A surface that mixes polar loops with greasy and aromatic side chains asks two things of a binder at once. It must cover the nonpolar patches, and it must supply partners for the hydrogen-bonding groups it shuts away from water. The surface here belongs to a phosphoesterase from Anoxynatronum, and the binder is an 86-residue miniprotein.

Target sequence: MKIGLISDTHGDFHSMQQALELLRDTDCILHAGDLYQDSRWLSTQTHQQIEAVIGNGDPVTAGPDHQLLKLDHLNILLCHGHIQRVQHSLTSLYYFGLEKTADVVIFGHTHVPLVLQQGLVIINPGSTSRPRSEHGCTCGILETGTDSAVTLLSLTTGQPVVYQPLQFQ

Starting binder sequence: HRHRAARRLQRQLQRAVEEYARSTHVDFIWLLLIFLDEDNNTITVYVIVSGSNDDDLRVIERLVRQALSHQPRKVRIRVLNQNARQ

All structures and outcomes here are computed, not measured, with each effect judged by comparing predicted interfaces. Mutations are always in the binder, and each variant is compared with its parent, the best design up to that point.

The first variant, L32Q+L33R, replaces neighboring leucines in the binder's first strand with a polar and a charged residue. The starting design has no reliable placement on the target, so neither leucine has known contacts. The variant is predicted to be a weaker binder than the parent. Its placement is also uncertain, leaving no contacts to explain the loss, and the leucines stay.

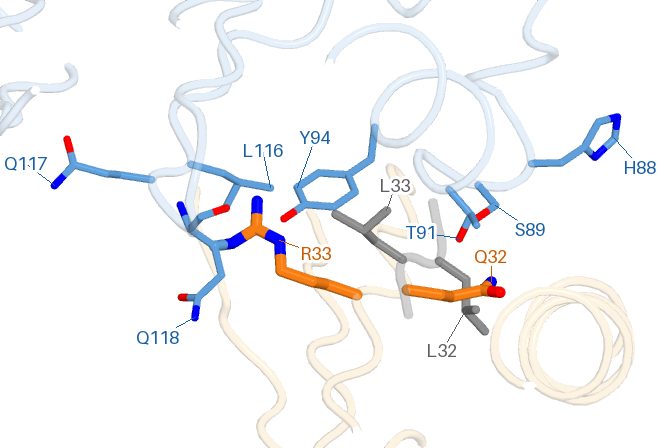
L32Q+L33R is shown with target H88, S89, T91, Y94 and L116, with old side chains in gray, new ones in orange and target residues in blue. Throughout, dashed lines are the polar contacts of just the one model drawn; only those that persist from model to model count as bonds in the text.

A6I enlarges an alanine in the first helix, which likewise has no assignable target partner. Predicted binding strength seems level with the parent's. The model still cannot settle on a binding geometry, so this says little about position 6, and the mutation is dropped.

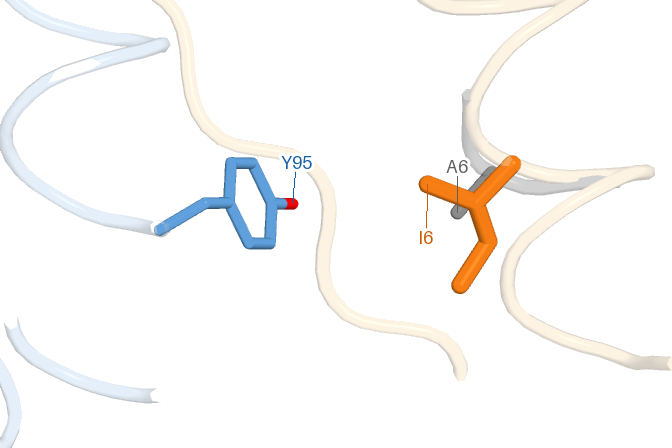
A6I is shown with target Y95, with the old binder superimposed on the new pose.

Q14L+L31Q makes a position in the first helix nonpolar and one in the first strand polar. Neither old residue has dependable contacts. The pair leaves the design a stronger binder in the prediction, and a defined pose appears. L14 rests against target H88, while Q31 hydrogen-bonds to the backbone of target V86 and lies against target H88 and L90. A glutamine amide can satisfy a backbone group as leucine cannot, which may help fix the strand in place, though the two mutations cannot be credited separately. This variant becomes the parent.

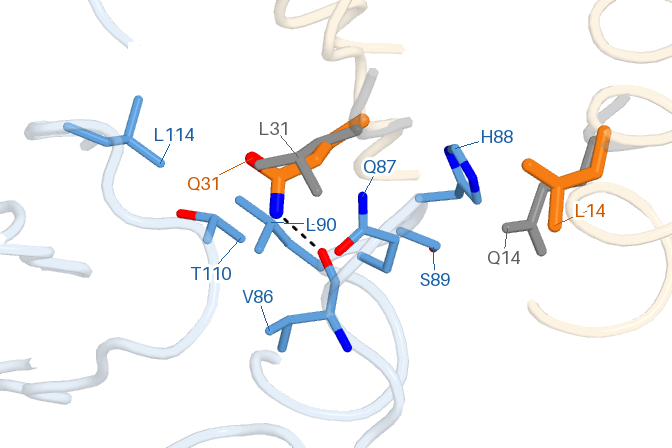
Q14L+L31Q is shown with target V86, Q87, H88, S89 and L90.

F35R changes a phenylalanine farther along the first strand, where it packs against target Y94 and Q118. With F35R, the modelled complex seems much more tightly bound. The arginine keeps contact with Y94 and adds a hydrogen bond to it, a natural fit for a long side chain with a polar tip beside a tyrosine. The interface also shifts elsewhere: binder N83 now touches and hydrogen-bonds to target H135, I29 leaves target R132, and L33 and Y46 leave target L116. The gain may therefore reflect a resettling of this particular parent as much as the local bond. R35 is carried forward.

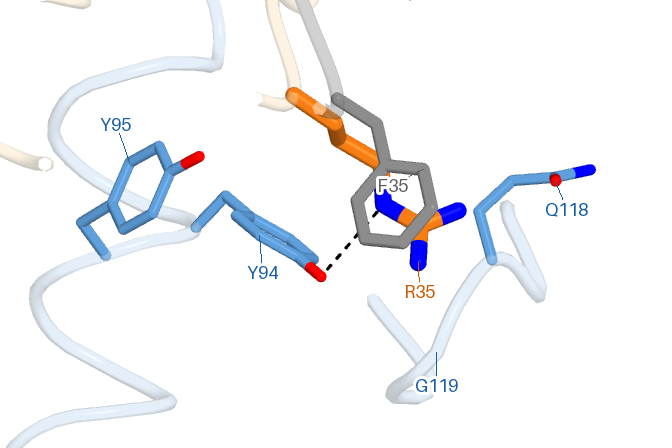
F35R is shown with target Y94, Y95, Q118 and G119.

R2A+H3E alters the binder's N-terminal loop, where R2 grazes target Y95 and H3 packs against it. These mutations are predicted to make the design bind worse. A2 and E3 keep much the same contacts, while the distant hydrogen bond from binder N83 to target H135 disappears. Glutamate may be a poorer neighbor for an aromatic ring than histidine, but the local contacts offer no clear explanation. The parent is kept.

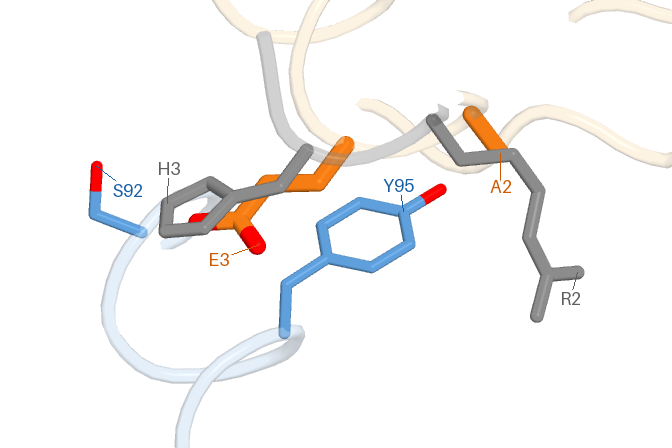
R2A+H3E is shown with target S92 and Y95.

E18A+N83D removes a helix glutamate that only brushes target H88, and puts a charge on the loop asparagine that touches and hydrogen-bonds to target H135. The variant is predicted to be a far weaker binder than the parent. A18 has no lasting target contact, and D83 sits close to target E134, where the like charges plausibly repel. Binder L14 also loses target S89 and L33 loses target L90, although R7 gains a hydrogen bond to target S92. The loss of E18 may share the blame, and neither mutation is kept.

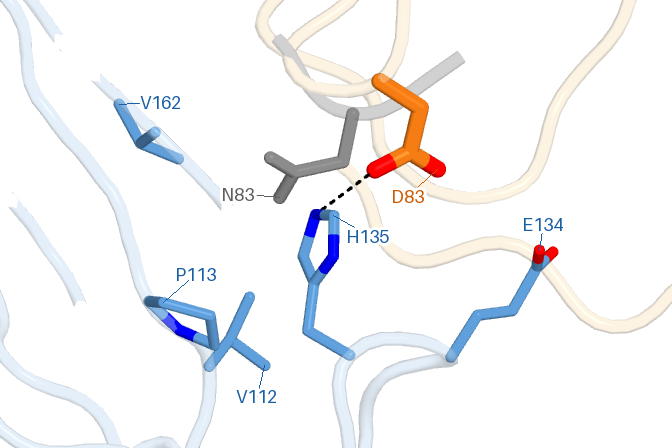
N83D is shown with target V112, P113, E134 and H135.

W30F shrinks a first-strand tryptophan that packs against target H88 and forms a backbone hydrogen bond with it. Computed binding strength seems far lower than for the parent. F30 only skims target Q87 and H88, and the backbone bond is gone. Because this is a single mutation, the effect belongs to position 30. The broad indole ring probably holds the strand where its backbone can reach H88, showing how a side-chain change can cost a main-chain bond. W30 stays.

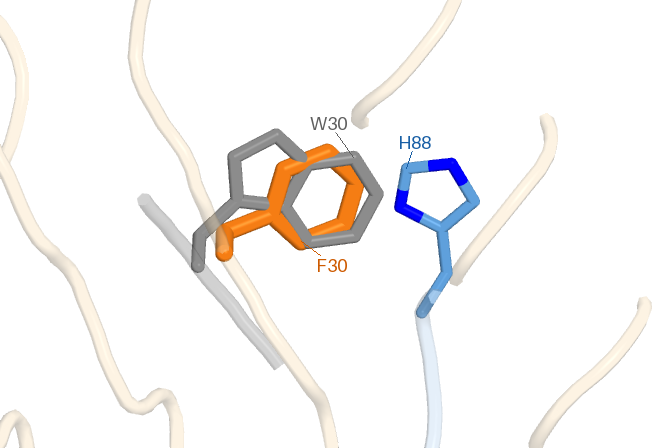
W30F is shown with target H88.

I29F+I34V changes two isoleucines in the first strand. I29 packs against target V112, and I34 makes a backbone hydrogen bond to target T91. The pair leaves the design a stronger predicted binder. F29 spans target T110 as well as V112, and V34 preserves the bond to T91. Wider coverage by the ring is a reasonable explanation, although the valine may contribute too. The gain comes even though binder L32 loses a backbone bond to target S89 and N83 loses its grip on target H135, suggesting that those contacts are dispensable. Both mutations enter the parent.

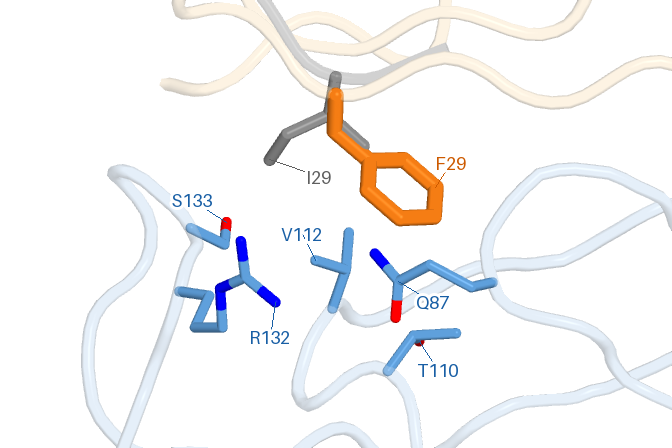
I29F is shown with target Q87, T110, V112 and R132.

E18D+R35P shortens the glutamate at the fringe of target H88 and replaces the arginine that hydrogen-bonds to target Y94 and packs against Y94 and Q118. With these mutations, the predicted complex seems much more loosely bound. D18 makes no steady contact, and P35 retains only the packing on Y94. Proline lacks a backbone NH and restricts the chain's angles, so it probably distorts this strand. However, both variants that alter E18 fare badly, and a role for that residue cannot be excluded. The parent stands.

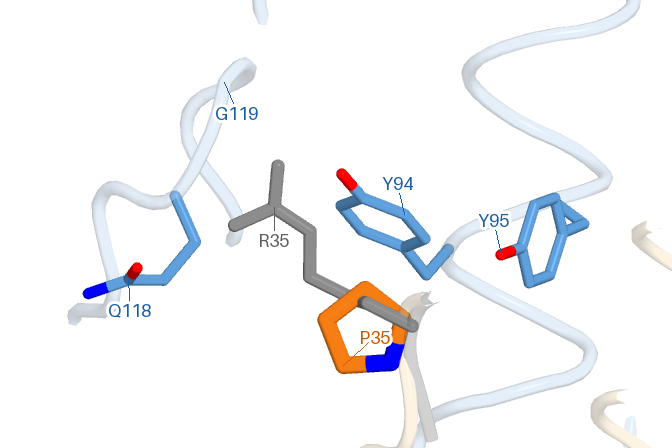
R35P is shown with target Y94, Y95, Q118 and G119.

H3Y+A84L changes a residue near each end of the binder. H3 lies against target Y95, and A84 against target E134 and H135. The prediction is that the design binds no differently. Y3 keeps Y95 and also touches and hydrogen-bonds to target S92, whereas L84 has no consistent partner. A gain at one end might offset a loss at the other, or both positions may matter little. Neither mutation is adopted.

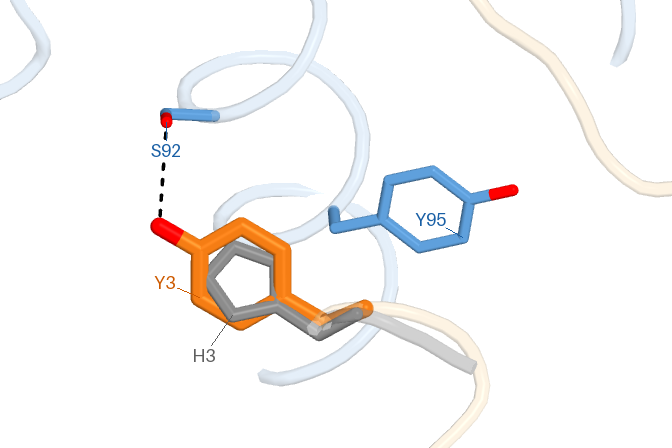
H3Y is shown with target S92 and Y95.

I48R+R85M replaces a second-strand isoleucine in light contact with target L90, L114 and L116, and a tail arginine that just reaches target E134 and H135. The variant is expected to be a much weaker binder than the parent. R48 packs against L114, and M85 has no stable contact. Binder F29 loses target T110, and Q82 loses its hydrogen bond to the backbone of target V115. New contacts from binder Q31 and L32 to target S89, and a hydrogen bond from R35 to target Q118, do not compensate. Placing a charge among leucines is probably costly, and removing the positive charge near E134 may also hurt. The variant is discarded.

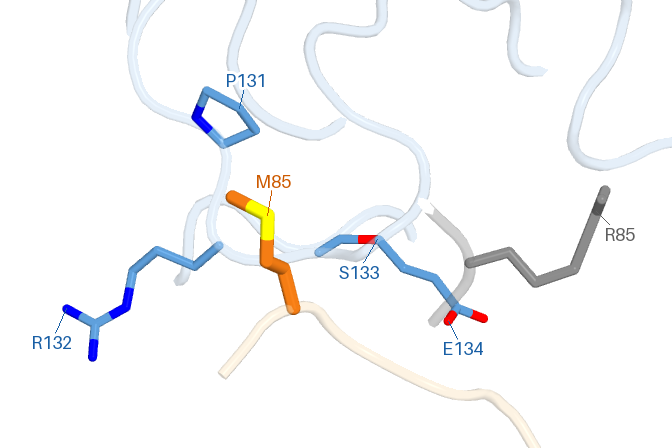
R85M is shown with target P131, R132, S133 and E134, with the old binder superimposed on the new pose.

Q31R+L80M changes the glutamine that bonds to the backbone of target V86 and packs against target H88 and L90, along with a third-strand leucine on the edge of target L116 and Q118. Predicted binding strength seems far lower than for the parent. The binder no longer has a trustworthy pose, so no new contacts can be described. Arginine may be too long and too charged for the space glutamine occupies. That fits the appearance of a pose when Q31 first arrives, but neither variant changes position 31 alone. The parent is retained.

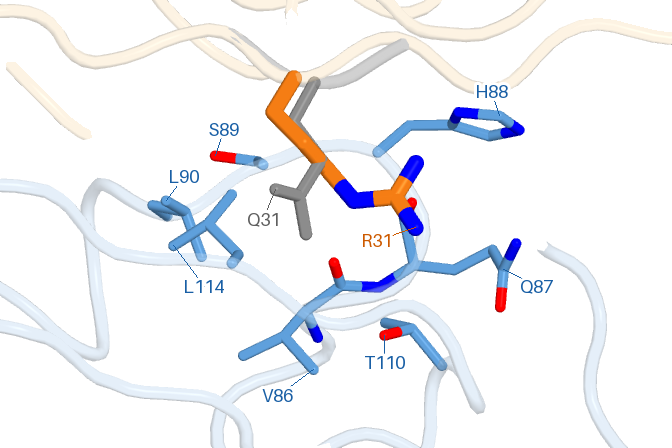
Q31R is shown with target V86, H88, S89 and L90, with the variant superimposed on the earlier design's pose.

R35F+Q82M restores the original phenylalanine and changes a glutamine in the C-terminal loop. In the parent, R35 hydrogen-bonds to target Y94 and touches Y94 and Q118, while Q82 bonds to the backbone of target V115. The pair leaves the design an equally good binder in the model. F35 packs on Y94 and Q118 without the hydrogen bond, and M82 packs on target L114 and makes a backbone bond to target H135. Binder L33 and Y46 regain target L116, and L33 also meets target T91. This extra packing may make up for the lost bonds, so arginine is not indispensable in every setting. The parent keeps R35 and Q82.

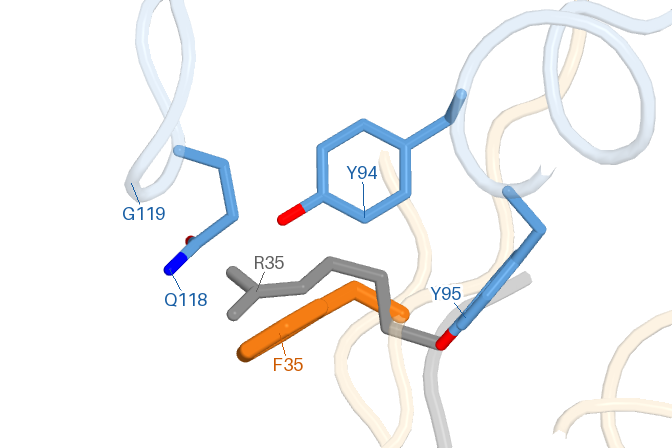
R35F is shown with target Y94, Y95, Q118 and G119.

L14H+W30L replaces two residues that pack against target H88, with W30 also bonding to it through the backbone. These mutations are predicted to make the design bind far worse. H14 still touches H88, but L30 makes only glancing contact with target Q87 and H88. Binder Q10 loses a hydrogen bond to target T91 and Q82 loses its bond to target V115, while L32 regains one to target S89. The resemblance to W30F points to the missing tryptophan, although H14 may add to the damage. Neither mutation survives.

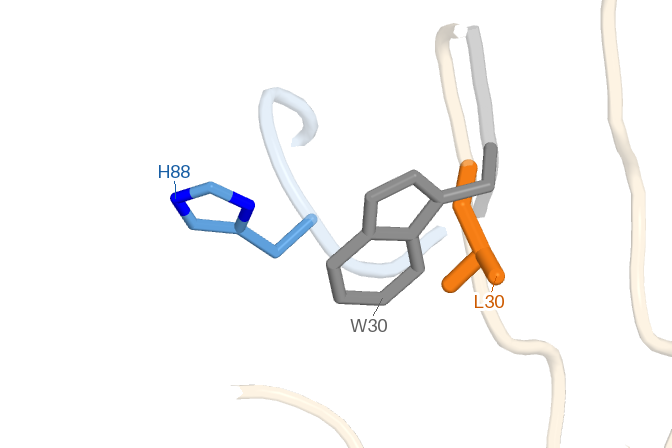
W30L is shown with target H88.

N83R lengthens and charges a loop residue that by now only grazes target H135. The variant is predicted to be no different from the parent in binding. R83 is just as marginal a contact, so the position probably contributes little in this pose. N83 remains.

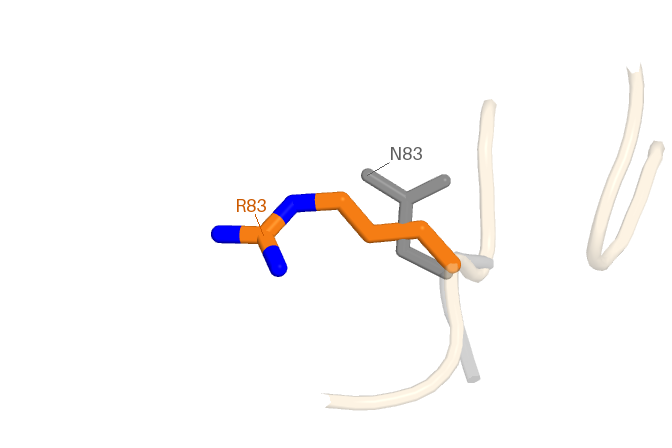
N83R is shown with no target residue near enough to be drawn.

Q10D shortens and charges a first-helix glutamine that touches and hydrogen-bonds to target S89 and T91. Computed binding strength seems higher than for the parent. D10 keeps hydrogen bonds to both residues and still packs on T91, though no longer on S89. The improvement thus comes without new partners. A carboxylate is a strong acceptor for serine and threonine hydroxyls, and the shorter side chain has less freedom to lose on binding, either of which could explain it. D10 is carried forward.

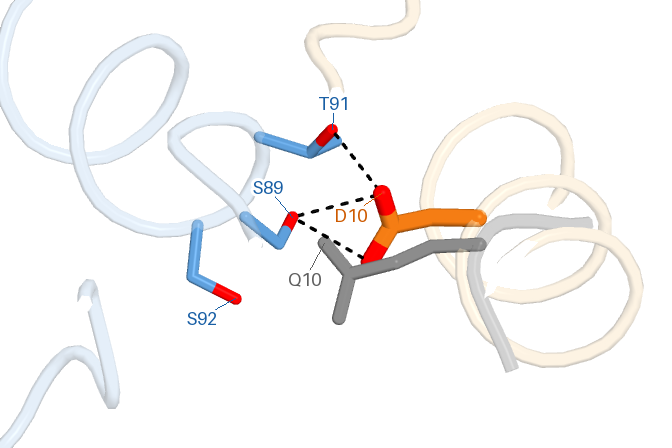
Q10D is shown with target S89, T91 and S92.

The best design overall is Q10D+Q14L+I29F+L31Q+I34V+F35R. It has a confidently modelled interface and is predicted to bind far better than the starting design.

Final binder sequence: HRHRAARRLDRQLLRAVEEYARSTHVDFFWQLLVRLDEDNNTITVYVIVSGSNDDDLRVIERLVRQALSHQPRKVRIRVLNQNARQ

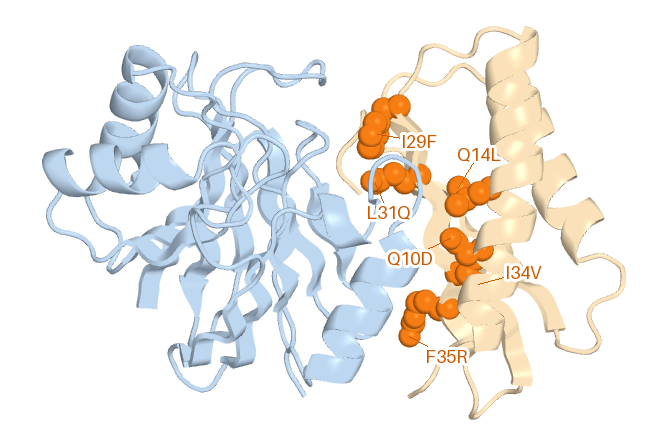
The whole final complex is shown with the target in pale blue, the binder in pale orange and the side chains that differ from the start as orange spheres.

The predictions favor a binder that lays a strand along the target's loop and helix from V86 to Y95. In the final model, binder W30, L32, V34 and L36 make backbone hydrogen bonds to target H88, L90, T91 and Y95. The clearest side-chain preference is tryptophan at position 30, against target H88. Also favored, though tested only in combinations, are a neutral amide at 31 for the backbone of target V86, an aromatic ring at 29 over target T110 and V112, and leucine at 14 beside target H88. Binder L33 covers target L90 and Y94, and Y46 bonds to target Q118. Position 35 suits a large side chain against target Y94, with arginine preferred when changed alone, and position 10 suits a short acid facing target S89 and T91.

The predictions argue against shrinking W30. With less certainty, they also disfavor proline at 35, arginine at 31, polar replacements for L32 and L33, a charge at 48 among the target's leucines, and an acid at 83 near target E134. Binder E18 is safest left alone until it is tested by itself.